# Redesigning an antibody Fv against Protein yippee-like

The target is Protein yippee-like, from Bilateria, possibly a single domain: VPSSYLPNCHRTYSCIHCRAHLANHDELISKSFQGSQGRAYLFNSVVNVGCGPAEERVLLTGLHAVADIYCENCKTTLGWKYEHAFESSQKYKEGKFIIELAHMIKDNGWE

The starting antibody Fv: VH: EVQLVQSGAEVKKPGSSVKVSCKASGGNFFTSGFSWVRQAPGQGLEWMGGIAIYDGTTNYAQKFQGRVTITADESTSTAYMELSSLRSEDTAVYYCARKELFSPEDQVPSWGQGTLVTVSS VL: NFMLTQPHSVSESPGKTVTISCTRSSGSIDDEFVYWYQQRPGSAPTTVIYRDDKRPSGVPDRFSGSIDSSSNSASLTISGLKTEDEADYYCQSYDISVKVDVFGGGTKLTVL

Folding the sequences together gives this model.
């Protein structure tokens, strides 16, 4: 049976603008983040995401080097990637991705 | 699997304090969140507060603000809950619970065995 | 601040299926993960469902969790009921606005 006729077992998040696949729900670490557009999710890994240059920002939890991230397909802004945390207590975030809910939709597998 | 072992039962007088310990083995203590949950006889589970180990952030239920202090000792992988100004209605079993905060794998909450605290005059 | 409301009790016969609801009073049930705990008499709670619908190792596959956005609720479903399933069941979520855990009031399951 072609895969288009079977439910997708993986729950996915896609870009709200162009529907490019961005992340699997299984890679979601936390729903408990905030961005400028509201609620945001922390993911262990993402796909089809491009990174801008890393910039130093003073966040509530200290100084971080973060890179804005965008949908590789349509270039819409998605959130940020933690490149480096200068506080040792924040090192667990390095290499993790924040995508704001305003920029993504639940796509496959949510039946 | 993460195992949580709590300190033994205590009998306390009203007005005193109790400090219950919760020693974790297994898992990553630094990336853990610990909650303290109590259960009075015949009642449901009541969340008291919690601590995120990685930054030491604590949060408490409004009911316990000012009476509860939650701490942790990373060197011994132990979380603590201290409840002060004890009253008879504080008689309960006190549980600790632990979950992983920062890895998507194996985020199953683990529960301690419980610590009975009896407050009687 | 939201509450999680569960039925006080449910009962069903061995071999049948029961569903225990957990309704969130304000905001969306989808905002945070839901967990389900089983507590047998005289015992500490144990986790039977985590992260909405995942089953820990060692929990029988007759336990399942689900989320219903339209009714703003989570559900624990136990099929093929056994007498050892008789226990109290609690749902739990997180309120990010005040950064506290929220427990449901608990449901006593009787297997008749």
């Amino acid at each position: 049976v072609p895969s288009s006729y079977l439910p997708n077992c993986h729950r996915t998040y896609s870009c709200i603008h162009c529907r490019a696949h961005l992340a699997n729900h299984d890679e979601l670490i936390s729903k408990s983040f905030q961005g400028s557009q509201g609620r945001a999710y922390l993911f262990n890994s993402v796909v089809n995401v491009g990174c801008g240059p890393a910039e130093e920002r003073v966040l509530l939890t200290g100084l971080h080097a973060v890179a804005d991230i965008y949908c590789e397909n349509c270039k819409t802004t998605l959130g940020w990637k933690y490149e480096h945390a200068f506080e040792s207590s924040q090192k667990y975030k390095e290499g993790k991705f924040i995508i704001e809910l305003a920029h993504m939709i639940k796509d496959n597998g949510w039946e | 699997e993460v195992q949580l072992v709590q300190s033994g039962a205590e009998v306390k007088k009203p007005g005193s304090s109790v400090k219950v310990s919760c020693k974790a083995s297994g898992g990553n203590f630094f990336t853990s969140g610990f909650s303290w949950v109590r259960q009075a006889p015949g009642q449901g589970l009541e969340w008291m507060g919690g601590i995120a180990i990685y930054d030491g952030t604590t949060n408490y239920a409004q009911k316990f603000q000012g009476r509860v202090t939650i701490t942790a000792d990373e060197s011994t992988s132990t979380a603590y809950m201290e409840l002060s100004s004890l009253r008879s209605e504080d008689t309960a079993v006190y549980y600790c619970a632990r979950k992983e905060l920062f890895s998507p794998e194996d985020q199953v909450p683990s529960w301690g065995q419980g610590t009975l605290v009896t407050v009687s005059s | 601040n939201f509450m999680l409301t569960q039925p006080h009790s449910v009962s069903e016969s061995p071999g049948k299926t029961v569903t225990i609801s957990c309704t969130r009073s304000s905001g969306s049930i989808d905002d945070e993960f839901v967990y389900w705990y089983q507590q047998r008499p005289g015992s500490a709670p144990t986790t039977v469902i985590y992260r909405d619908d995942k089953r820990p190792s060692g929990v029988p596959d007759r336990f399942s969790g689900s989320i219903d956005s339209s009714s703003n609720s989570a559900s624990l479903t136990i099929s093929g009921l056994k007498t050892e399933d008789e226990a109290d069941y609690y749902c739990q979520s997180y309120d990010i606005s005040v950064k506290v855990d929220v427990f449901g009031g608990g449901t006593k399951l009787t297997v008749l």

Binder residues carry H: for the heavy chain or L: for the light chain, and target residues have no prefix. Numbering is sequential along each chain. All structures and outcomes here come from computation, not measurement.

At the start, the heavy chain lies against Ser89, Tyr92 and Asn44. The light chain meets Leu28, Ser32 and a charged, mostly basic surface formed by Arg11, Asp26, Lys31, Arg39 and Lys106.

## Round 1: L:I96D

L:Ile96, in CDR-L3, rests against Ser32. If we introduce L:I96D, should we expect the binder to improve?

No, expect a steep decline. The variant cannot be placed reliably on the target. Aspartate probably removes useful nonpolar surface while adding a charge that is costly to bury.

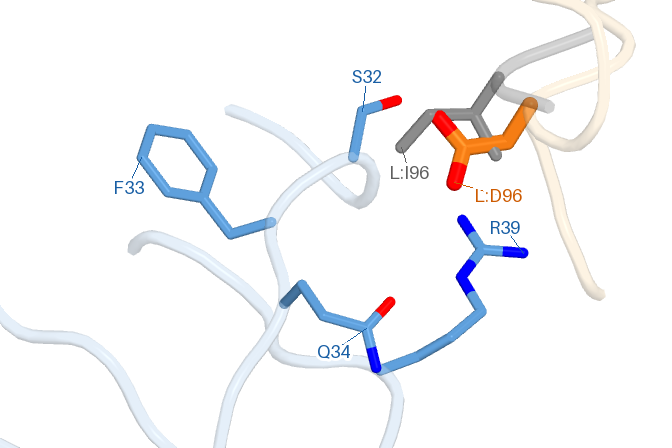
L:I96D near Ser32 and Arg39, with the old side chain gray, the new one orange and target residues blue. Here and below, any dashes link polar atoms that lie close in one sampled model; some don't hold up in repeat predictions, and the text doesn't count them.

## Round 2: L:D30W

In CDR-L1, L:Asp30 forms a salt bridge with Lys106, and its backbone hydrogen-bonds to Lys31. Would you expect L:D30W to help the binder engage?

No, it is predicted to hinder engagement, and no convincing pose emerges. Tryptophan cannot form the salt bridge and may be too bulky here.

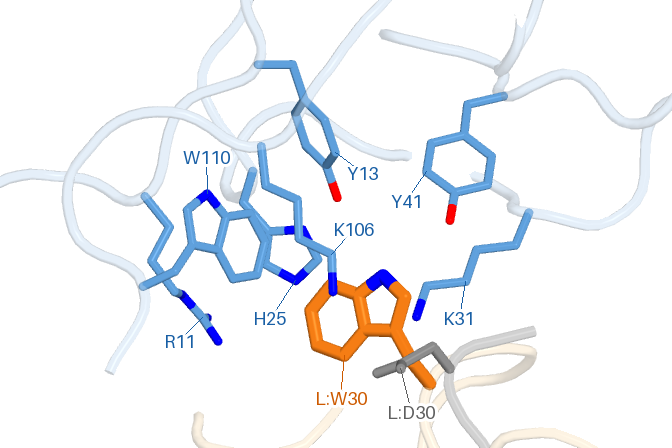
L:D30W with Lys31, Lys106 and Trp110.

## Round 3: L:I96T

L:Ile96 still lies against Ser32. Does L:I96T favour binding or disfavour it?

The prediction disfavours it, leaving the binder's position uncertain. Threonine is branched like isoleucine but smaller and polar. Together with the aspartate result, this suggests a need for hydrophobic bulk.

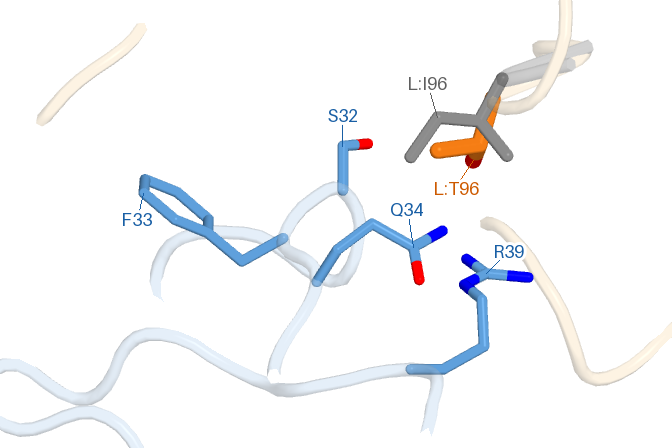
L:I96T overlaid on the earlier pose, near Ser32 and Gln34.

## Round 4: L:Y94T

L:Tyr94, in CDR-L3, only grazes Ser32. Would the L:Y94T variant outcompete the running best?

No, it is predicted to lose by a wide margin, with no dependable pose. So faint a contact does not explain this, though the ring may support the surrounding loops.

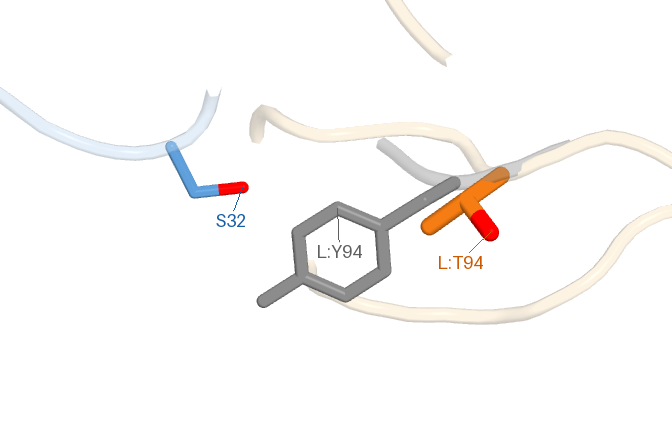
L:Y94T beside Ser32.

## Round 5: H:Q107I

H:Gln107, in CDR-H3, just brushes Ile29. Suppose H:Q107I were present. Would this become a poorer binder?

Yes, a poorer one is predicted, and its placement becomes doubtful. The contacts offer no clear reason, although a branched side chain might disturb the loop.

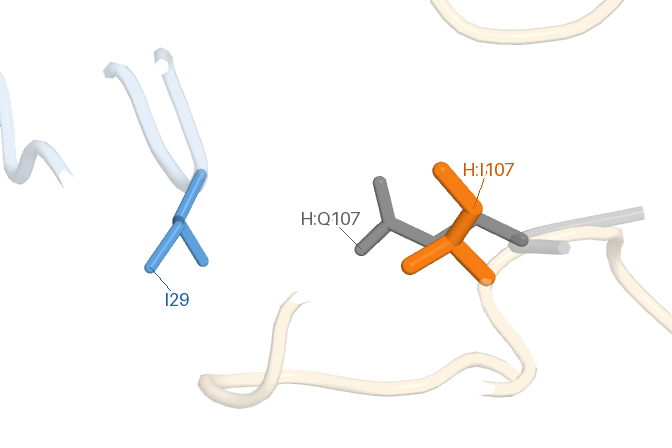
H:Q107I beside Ile29.

## Round 6: L:F33V

The ring of L:Phe33, in CDR-L1, lies against Leu28 and Lys31. Should we expect L:F33V to improve the binder?

No, expect a large decline. The complex is no longer modelled with confidence, probably because valine is too short to replace the ring's broad surface. The starting design remains the running best.

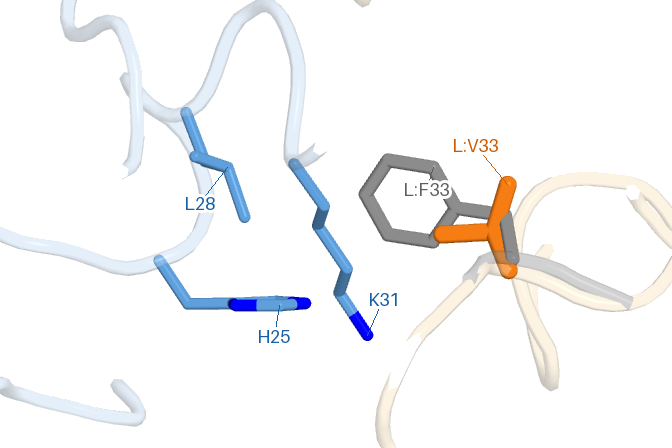
L:F33V overlaid on the earlier pose, with His25, Leu28 and Lys31.

## Round 7: H:Y54H

H:Tyr54, in CDR-H2, leans on Tyr92. Would you expect H:Y54H to help engagement?

Yes, it is predicted to help, and the replacement is carried forward. Histidine also contacts Tyr92, so the contacts alone do not explain the gain. Its smaller ring may fit more easily.

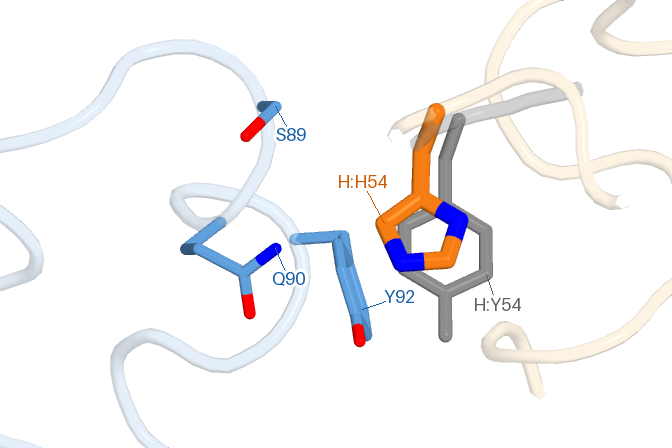
H:Y54H with Ser89, Gln90 and Tyr92.

## Round 8: L:D31E

In the running best, L:Asp31 of CDR-L1 touches Arg39 and hydrogen-bonds to it through its own backbone. Does L:D31E favour binding or disfavour it?

Neither, the prediction suggests, so aspartate stays. Glutamate loses the close packing but preserves the charge and the backbone bond, which may be what matters.

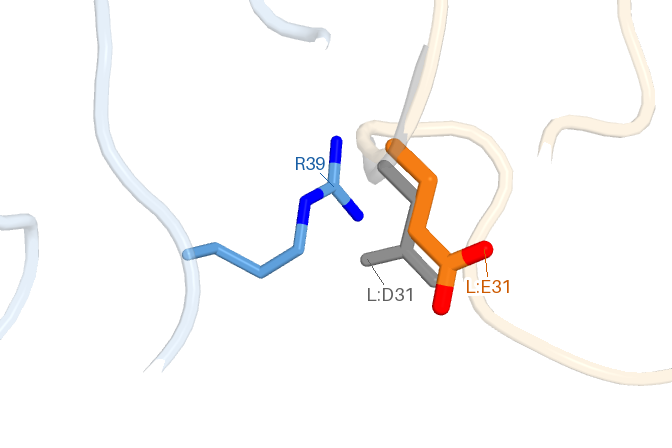
L:D31E beside Arg39.

## Round 9: L:D53K

L:Asp53, in CDR-L2, forms a salt bridge with Arg11. Is binding better after L:D53K, or not?

It is predicted to be worse. Lysine touches Arg11, bringing two positive charges together. Neighbouring L:Lys54 is no longer close to that arginine, but this relief apparently cannot offset trading attraction for repulsion.

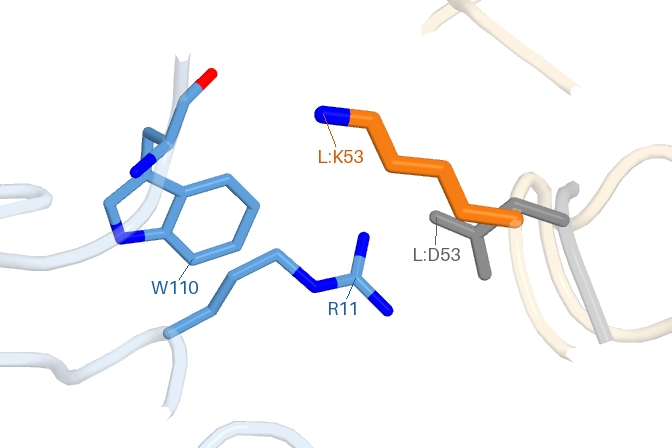
L:D53K with Arg11 and Trp110.

## Round 10: L:D30P

L:Asp30 still has its salt bridge with Lys106 and its backbone bond to Lys31. Would the L:D30P variant outcompete the running best?

Yes, the prediction suggests it would, and it becomes the running best. The binder shifts, and proline settles against Arg11 and Trp110. L:Asp31 leaves Arg39 and takes over the backbone bond to Lys31, while L:Glu32 loses its hydrogen bond to Ser32. H:Phe102 and H:Pro104 both gain contact with Ile29.

Proline's compact ring often sits well against tryptophan and may also stiffen the loop. With so much moving, the benefit cannot be assigned to one contact.

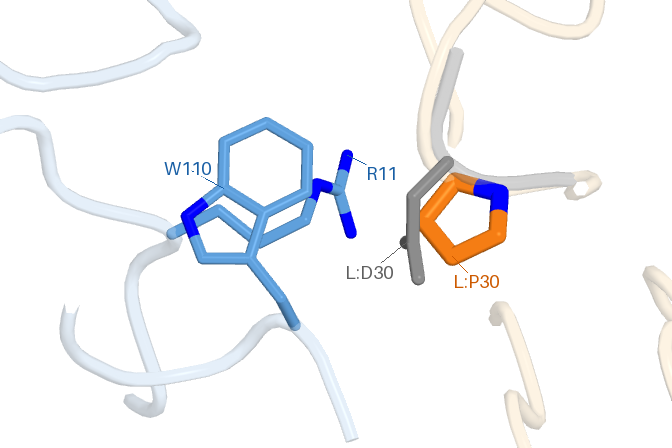
L:D30P with Arg11 and Trp110, the old binder overlaid on the new pose.

## Round 11: L:F33V

In the shifted pose, L:Phe33 rests on His25. Suppose L:F33V were present now. Would the binder be poorer?

Yes, it is predicted to be far poorer, again without a reliable pose. The ring seems necessary in both arrangements, whether for contact or for loop shape.

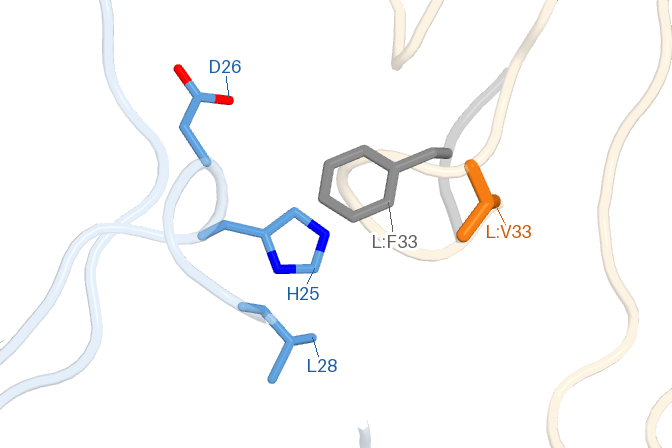
L:F33V overlaid on the earlier pose, with His25, Asp26 and Leu28.

## Round 12: L:F33Y

L:Phe33 remains against His25. If we introduce L:F33Y, should we expect improvement?

No, expect a severe decline, with the binding arrangement unresolved. Tyrosine adds only a hydroxyl, which may lack room or a bonding partner. Taken with valine, it points to a close fit around phenylalanine.

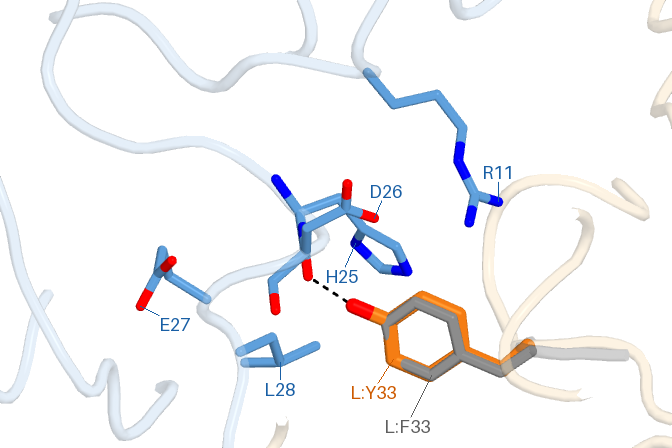
L:F33Y with His25, Asp26 and Leu28.

## Round 13: H:F30R

H:Phe30, in CDR-H1, covers Ser89 and Tyr92. Would you expect H:F30R to help engagement?

No, it is expected to hinder it. Arginine finds no lasting partner, and the binder moves. H:Thr31 loses Tyr92, H:Phe102 loses Ile29 and L:Pro30 loses Trp110. In exchange, H:Pro104 touches Glu27, H:Gln107 hydrogen-bonds to the Ile29 backbone, and the L:Pro30 backbone bonds to Lys31. These gains seem insufficient to replace an aromatic anchor.

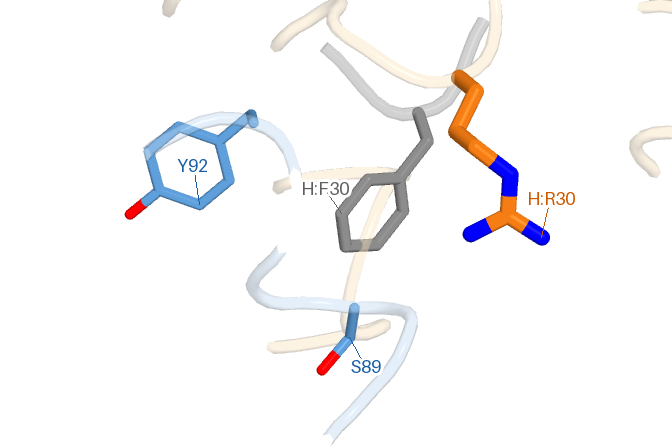
H:F30R with Ser89 and Tyr92.

## Round 14: L:D31E

L:Asp31 now pairs with Lys106, while its backbone bonds to Lys31. Is binding better after L:D31E in this setting?

It is predicted to be about unchanged, so aspartate stays. Glutamate keeps both interactions, lies against Lys106 and adds a salt bridge with Lys31. The cost of ordering a longer side chain may cancel those gains.

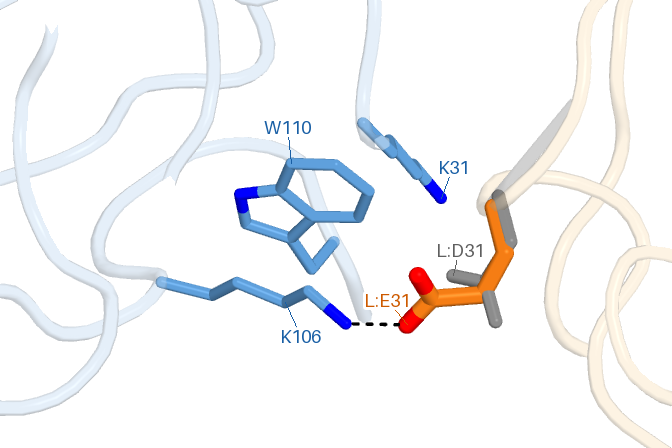
L:D31E with Lys31, Lys106 and Trp110.

## Round 15: L:P30L

L:Pro30 sits against Arg11 and Trp110. Would the L:P30L variant outcompete the running best?

No, it is expected to lose. Leucine keeps both contacts and adds a hydrogen bond from its backbone to Arg11. However, framework residue L:Ser69 loses its bond to the Trp110 backbone and its contact with Glu111. Like tryptophan, leucine may crowd this spot, and it lacks proline's rigidity.

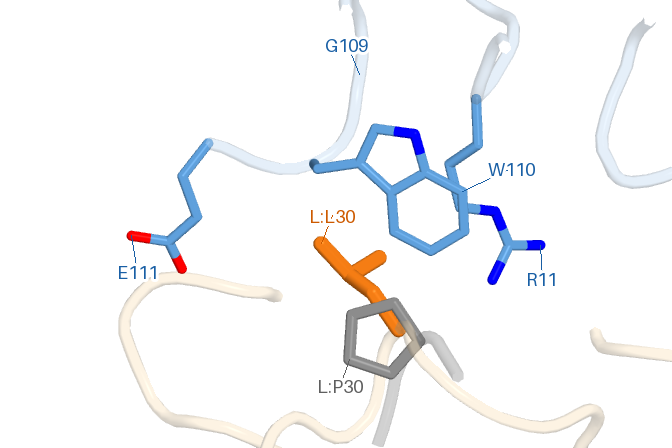
L:P30L with Arg11, Trp110 and Glu111.

## Round 16: L:R51F

L:Arg51, in CDR-L2, hydrogen-bonds to the backbones of Asp26 and Leu28. With L:R51F present, would the binder be poorer?

Yes, a much poorer one is predicted, with no trustworthy pose. The likely reason is that a phenyl ring cannot donate those hydrogen bonds.

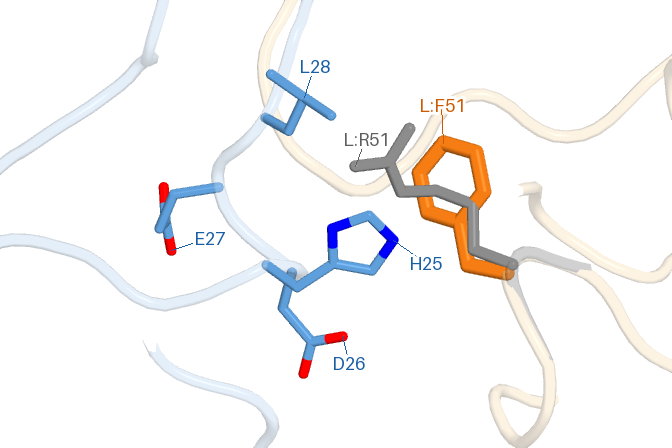
L:R51F overlaid on the earlier pose, with Asp26 and Leu28.

## Round 17: H:P104T

H:Pro104, in CDR-H3, touches Ile29 and Asn44. If we introduce H:P104T, should we expect improvement?

Yes, improvement is expected, and the replacement is kept. Threonine retains only the Asn44 contact, while H:Phe102 exchanges Ile29 for the target's Ser30 and Phe33. Removing proline may let the loop seat that ring better.

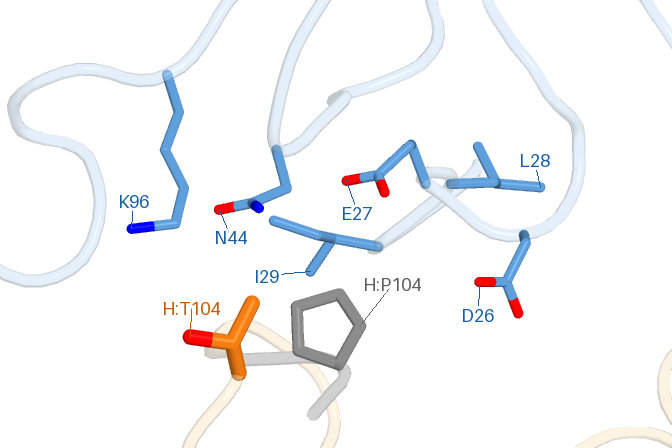
H:P104T with Ile29, Asn44 and Lys96.

## The design with H:Y54H, L:D30P and H:P104T

The overall best design is: VH: EVQLVQSGAEVKKPGSSVKVSCKASGGNFFTSGFSWVRQAPGQGLEWMGGIAIHDGTTNYAQKFQGRVTITADESTSTAYMELSSLRSEDTAVYYCARKELFSTEDQVPSWGQGTLVTVSS VL: NFMLTQPHSVSESPGKTVTISCTRSSGSIPDEFVYWYQQRPGSAPTTVIYRDDKRPSGVPDRFSGSIDSSSNSASLTISGLKTEDEADYYCQSYDISVKVDVFGGGTKLTVL

With these three replacements, it is predicted to bind far better than the start, and its interface is modelled with confidence.

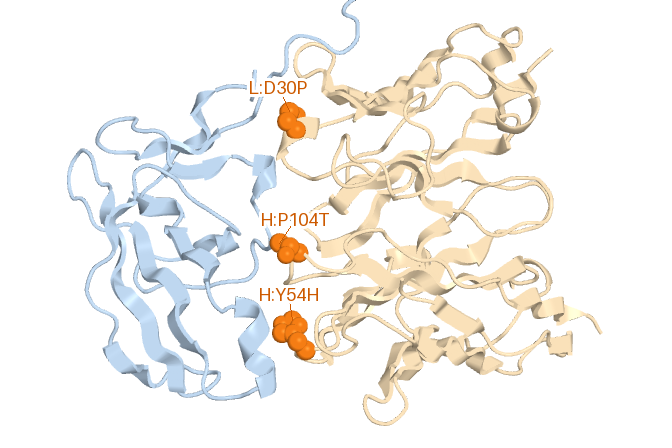
The whole final complex, with the target pale blue, the binder pale orange and the side chains from H:Y54H, L:D30P and H:P104T as orange spheres.

## What this target wants from a binder

On the heavy chain, the predictions favour aromatic rings around Tyr92. H:Phe30 also covers Ser89, and H:Phe102 reaches the target's Ser30 and Phe33. Threonine is preferred to proline at H:104, beside Asn44. Histidine is preferred to tyrosine at H:54, although it is not among the final contacts.

On the light chain, they favour compact L:Pro30 against Arg11 and Trp110, phenylalanine at L:33 against His25, and hydrophobic L:Ile96, which ends up against Lys31. L:Arg51 and L:Ser69 supply hydrogen bonds to the target's backbone. Charges should be complementary: either acidic residue at L:31 for Lys106, L:Glu32 for Lys31, and L:Lys54 for Asp26.

The predictions argue against bulky residues at L:30, small polar ones at L:96, and positive charge at L:53 or H:30. They also discourage shrinking or hydroxylating L:Phe33 and removing the hydrogen-bond donors of L:Arg51. Even L:Tyr94 and H:Gln107, which scarcely meet the target in the starting design, appear worth keeping.